Engineer: Which surface of the target does this binder cover? The target is an Immunity protein 63 domain-containing protein from Clostridia, possibly just one domain of it.

Target: MISFKQNEYNKILNEINKKLSTCGYTIDDLFFHHLHFDIKFTDPFGVYIAIEKQSYIVYYLNIHGVENKETFSTREELIFQIIWDGVVNYTLQTYKNNYRKAALDLLRKIDINYYNRIVSRKSLSL

Starting minibinder, 74 residues: MLLEEIRRELEKMLRRIEESADDPKEALIYIKEAMFFVRREWKDAEDDEDYELLEEFYDKLKKLEKKYKKKLKQ

Analyst: The binder lays its second and third helices across a helical face bearing the target's Trp84, Val88, Leu92, Tyr99 and Arg100, and reaches neighbouring strands and loops around Phe45, Tyr60 and Ile63. All structures and binding outcomes here are computational estimates, and none has been measured. Each candidate is compared with the template, the best design so far.

Engineer: Could K43P weaken the interaction with the target?

Analyst: Yes, it likely weakens it. The binder's Lys43, in helix 2, hydrogen-bonds to the target's Tyr60 and forms salt bridges with Glu70 and Asp85. Proline loses these, though it keeps a backbone hydrogen bond to the target's Trp84. Its rigid ring may also strain the helix.

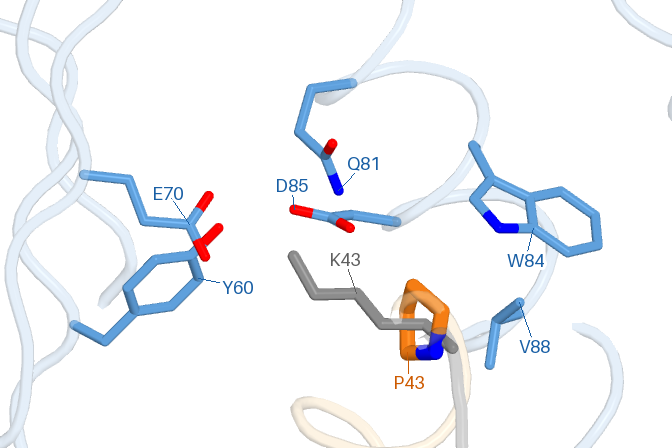
K43P near the target's Tyr60, Glu70 and Asp85, with the old side chain gray, the new one orange and target residues blue. These views use one predicted model apiece and draw its polar contacts as dashes; the text goes by what most predictions agree on, which may be fewer bonds.

Engineer: Does combining E33L with K43P reduce the binder's hold?

Analyst: Yes, the predicted hold is greatly reduced. Proline again gives up the salt bridges. Earlier in helix 2, Leu33 keeps glutamate's packing against the target's Phe45 and Ile63 but loses Asn62. The pair fares worse than proline alone, suggesting that leucine adds a cost in this setting.

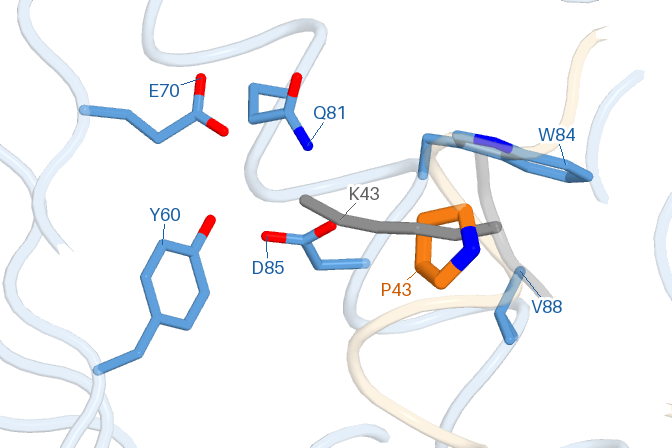
K43P beside the target's Trp84, Asp85 and Val88.

Engineer: Might the K43W variant be expected to bind more poorly?

Analyst: Yes, poorer binding is expected. Tryptophan rests against the target's Tyr60, Gln81 and Trp84, but loses lysine's salt bridges and its contact with Val88. A bulky ring may be an awkward fit beside this acidic patch.

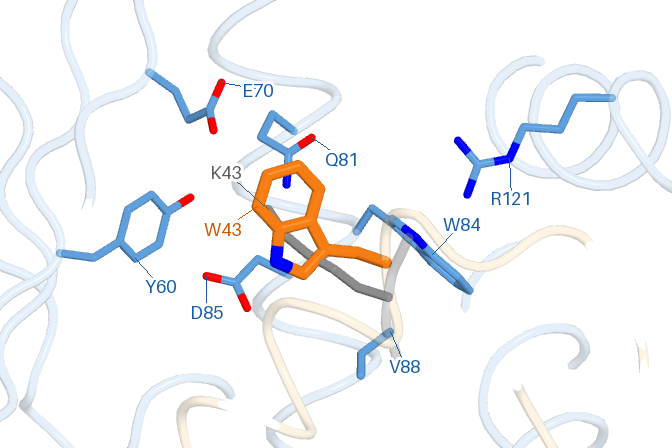
K43W among the target's Tyr60, Gln81 and Trp84.

Engineer: I only have budget for variants that improve binding. Does R40H with W42D qualify?

Analyst: It doesn't; predicted binding drops sharply. In helix 2, His40 trades arginine's salt bridge with the target's Glu67 for a hydrogen bond to Asn68. The binder's Trp42 spreads across the target's Trp84, Val88, Leu92, Tyr99, Arg100 and Ala103, whereas aspartate reaches only Val88. A charge on that largely hydrophobic patch is plausibly costly, though either mutation could contribute.

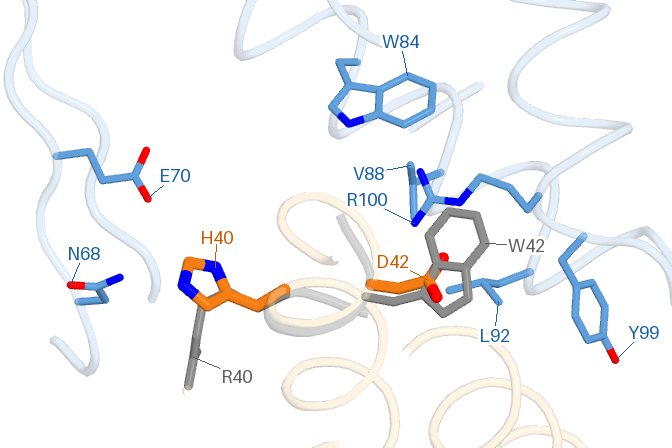
W42D and R40H with the target's Asn68, Val88 and Leu92.

Engineer: Identify the impact of E46Y on binding strength.

Analyst: Predicted strength is essentially unaffected. Glu46, in the binder's loop after helix 2, only grazes the target's Arg121, Lys122 and Ser125. Tyrosine settles against Lys122, but that peripheral contact seems to add little. The starting design remains the template.

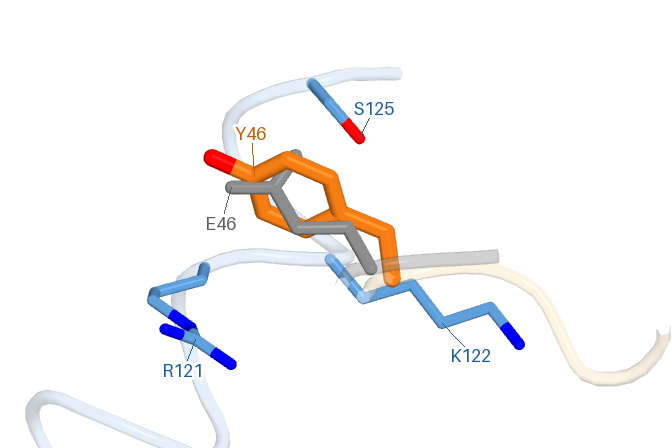
E46Y near the target's Arg121, Lys122 and Ser125.

Engineer: Does K32I with K43Q outperform the template?

Analyst: No, it is predicted to underperform badly. Ile32, in helix 2, leans on the target's Phe45 as lysine does. Gln43 hydrogen-bonds to the target's Asp85 but forms no salt bridges and loses Tyr60. With so much packing retained, the contacts don't fully explain the size of the drop, and neither mutation is isolated.

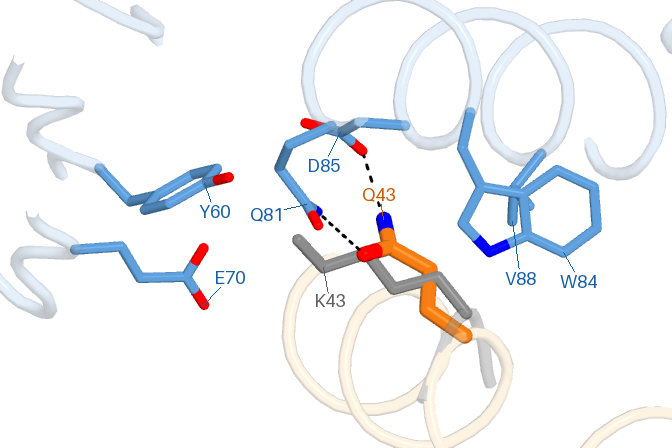
K43Q beside the target's Trp84, Asp85 and Val88.

Engineer: Could W42M weaken the interaction?

Analyst: Unlikely; it should stay similar. Of tryptophan's broad footprint, methionine keeps only the target's Leu92. Meanwhile, the binder's Phe36 and Arg40 gain contact with the target's Tyr60, which may compensate. A smaller hydrophobic side chain appears sufficient here.

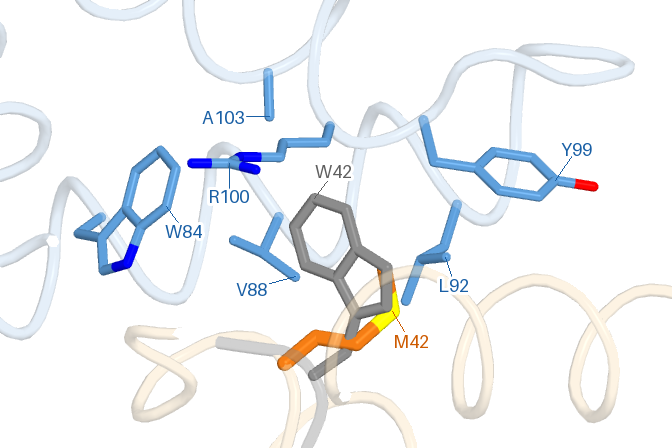
W42M facing the target's Val88, Leu92 and Tyr99.

Engineer: Does Y58L loosen the binder's hold?

Analyst: No, the modelled hold becomes firmer. The binder's Tyr58, in helix 3, touches the target's Leu92, while leucine touches both Leu92 and Tyr99. A compact, branched side chain probably nests better between them. The binder's Tyr51 also gains a hydrogen bond to the target's Lys122. This candidate becomes the template.

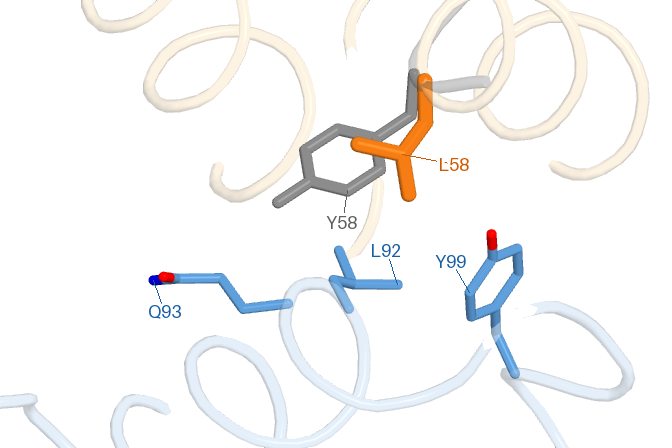
Y58L next to the target's Leu92 and Tyr99.

Engineer: Might E55L with D59N bind more poorly?

Analyst: Yes, much poorer binding is expected. Both sit in helix 3. In this template, Glu55 lies against the target's Tyr99 and pairs with Arg100, and Asp59 hydrogen-bonds to Tyr99. Leucine keeps only the packing, and asparagine scarcely reaches the tyrosine. Removing negative charge near a basic patch may hurt, but the mutations' shares can't be separated.

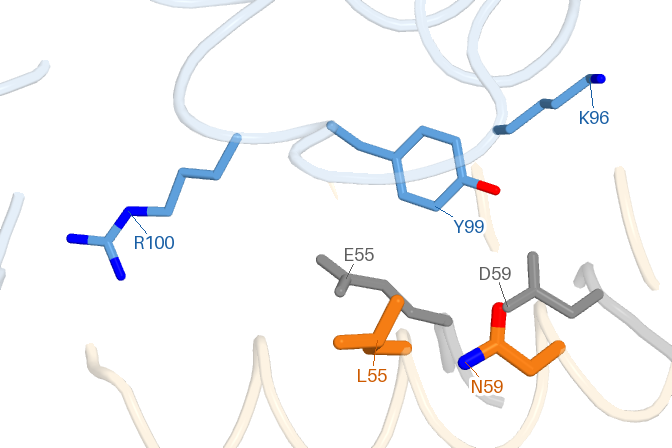
E55L and D59N near the target's Lys96, Tyr99 and Arg100.

Engineer: Does Y51E qualify as an improvement worth paying for?

Analyst: It doesn't; predicted binding is flat. Tyr51, in the binder's helix 3, rests against the target's Arg100 and Lys122 and hydrogen-bonds to the latter. Glutamate forms salt bridges with both, while the binder's Glu55 loses its own to Arg100. The exchange seems roughly even.

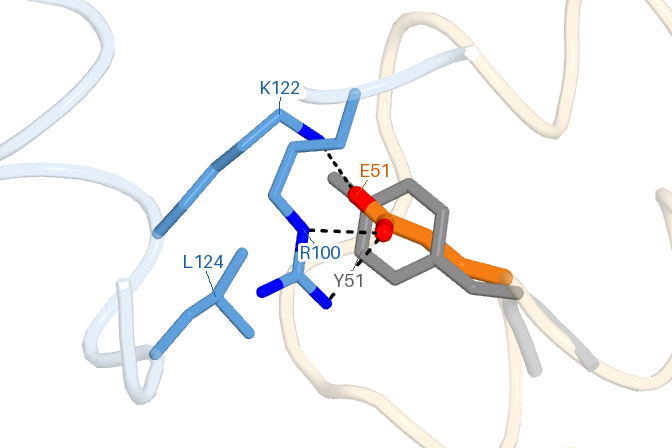
Y51E with the target's Arg100 and Lys122.

Engineer: Identify the impact of W42E with E55F.

Analyst: Predicted binding strength falls steeply. No reliable bound arrangement emerges, so the new contacts are unknown. The pair replaces a ring on the target's hydrophobic patch with an acid, and an acid beside the target's Arg100 with a ring. Either mismatch could be responsible.

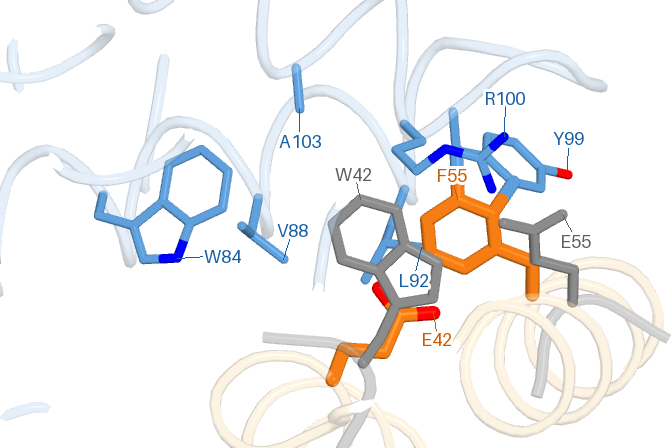
W42E and E55F with the target's Leu92, Tyr99 and Arg100.

Engineer: Does K32Y with Y51H outperform the template?

Analyst: No, it underperforms in the predictions. Tyr32 preserves the contact with the target's Phe45. His51 stays against the target's Arg100 but loses Lys122, which both tyrosine and glutamate engage. That loss may matter, although the mutation at 32 could also contribute.

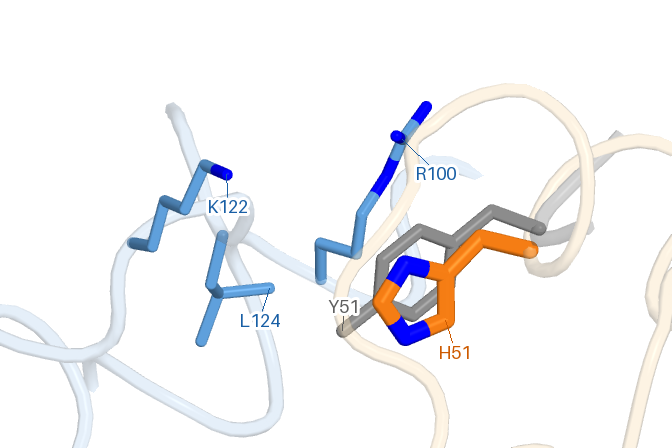
Y51H near the target's Arg100 and Lys122.

Engineer: Could R39Q with L58V weaken the interaction?

Analyst: Unlikely; it should stay similar. In helix 2, Gln39 loses arginine's hydrogen bond to the target's Asn89 but still lies against Asn89 and Leu92. Valine, like leucine, meets the target's Leu92 and Tyr99, consistent with a compact hydrophobic residue suiting position 58. The template keeps leucine.

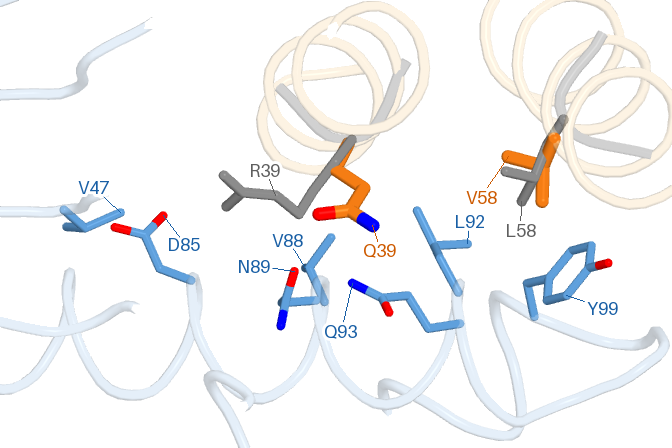
R39Q and L58V with the target's Asn89, Leu92 and Tyr99.

Engineer: Does E33K with R39E reduce the hold?

Analyst: No, the computed hold is about the same. Lys33 keeps the target's Ile63 and adds Asn62. Glu39 retains the packing with the target's Asn89 and Leu92, without the hydrogen bond. Both charges reverse, so these positions may contribute mainly through packing.

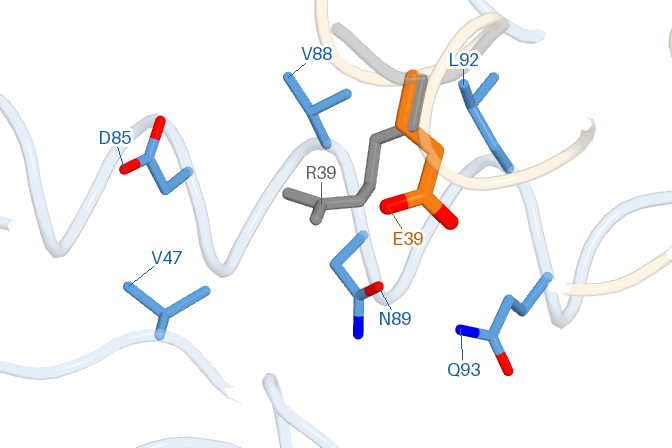
R39E beside the target's Asn89 and Leu92.

Engineer: Might E55A be expected to bind more poorly?

Analyst: Yes, far poorer binding is expected. Alanine still touches the target's Tyr99 but cannot pair with Arg100, and the binder's Tyr51 loses its hydrogen bond to the target's Lys122. This single mutation shows that Glu55 matters in the model. Its salt bridge also disappears harmlessly with Y51E, however, so overall negative charge here may count for more than that particular pairing.

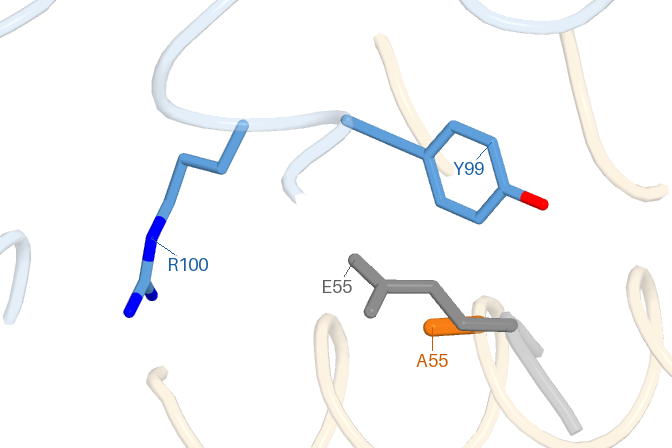
E55A facing the target's Tyr99 and Arg100.

Engineer: On a budget for improvements only, does W42Y with K43A qualify?

Analyst: It qualifies; predicted binding goes up. Tyr42 covers less than tryptophan but keeps the target's Val88 and Leu92 and adds a hydrogen bond to the backbone of Arg100. Ala43 gives up the salt bridge to the target's Asp85, while its backbone bonds to Trp84 and now Arg121. The binder's Phe36 also gains the target's Val47, and its Arg40 gains Tyr60.

Smaller side chains may let helix 2 seat better, though neither mutation can be credited alone. Lysine's charge is evidently dispensable in this setting, so the earlier losses at 43 may owe more to shape or accompanying mutations. Both mutations join Y58L in the template.

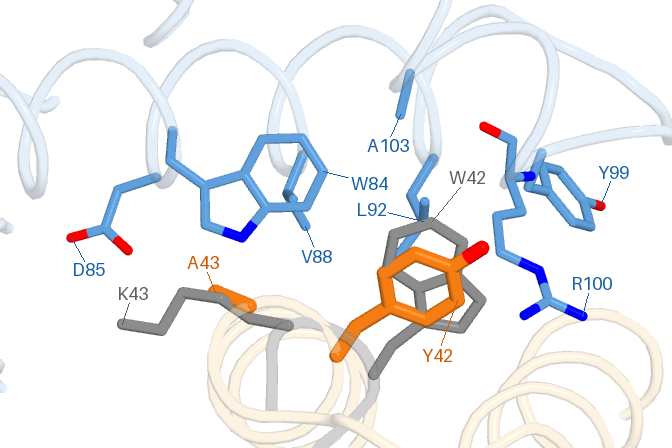
W42Y and K43A with the target's Trp84, Val88, Leu92 and Arg100.

Engineer: Identify the impact of L14V.

Analyst: Predicted binding strength is unaffected. Position 14 lies in the binder's helix 1, and neither leucine nor valine makes lasting contact with the target.

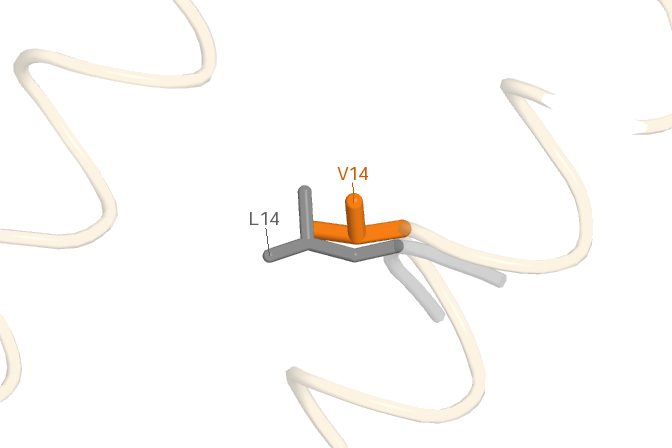
L14V, with no target residue close enough to be drawn.

Engineer: Does K12R outperform the template?

Analyst: No, they are predicted to perform alike. This helix 1 mutation keeps the positive charge, and neither side chain steadily engages the target. The template is unchanged.

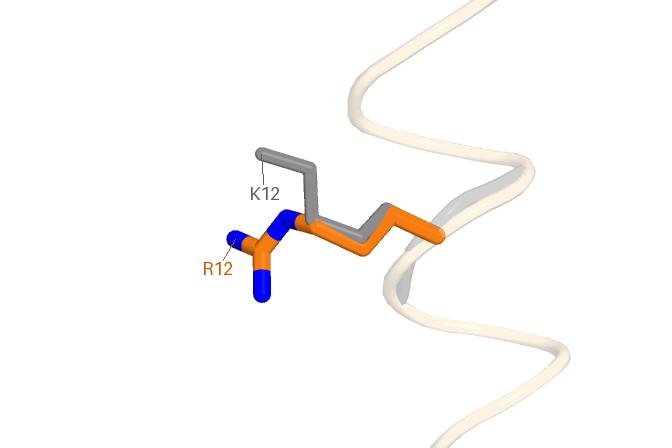
K12R, with no target residue near enough to show.

Engineer: Which design is best overall?

Analyst: The one carrying W42Y, K43A and Y58L. It is predicted to bind far better than the start, with a confidently modelled interface.

Final design: MLLEEIRRELEKMLRRIEESADDPKEALIYIKEAMFFVRREYADAEDDEDYELLEEFLDKLKKLEKKYKKKLKQ

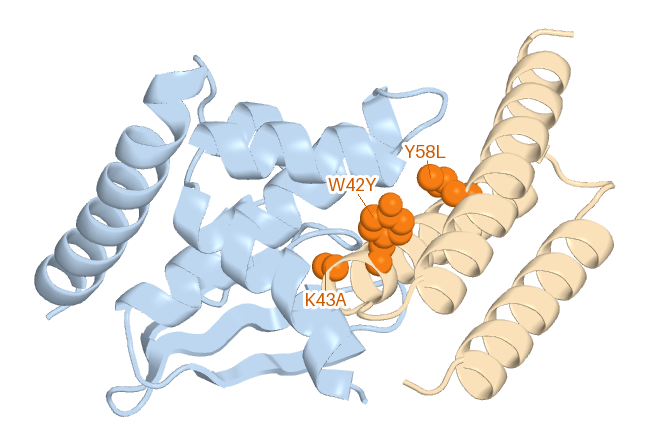
The whole final complex, with the target pale blue, the binder pale orange and the side chains at 42, 43 and 58 as orange spheres.

Engineer: What does this target want from a binder?

Analyst: The predictions favor hydrophobic cover for the target's Val88, Leu92 and Tyr99, supplied by binder positions 42 and 58. At 58, compact leucine is preferred to tyrosine. At 42, tryptophan and methionine both serve, and tyrosine paired with alanine at 43 does best.

They also favor acidic residues toward the target's Tyr99, Arg100 and Lys122, above all the binder's Glu55. The binder's Asp48, Asp59 and Lys62 add polar links there, though their individual worth is untested, and tyrosine or glutamate suits 51. Binder positions 33, 39 and 46 appear more forgiving, as do 12 and 14.

The predictions argue against proline or tryptophan at 43 and against replacing Glu55 with a nonpolar residue. Acids at 42 look risky too, although they appear only alongside other mutations.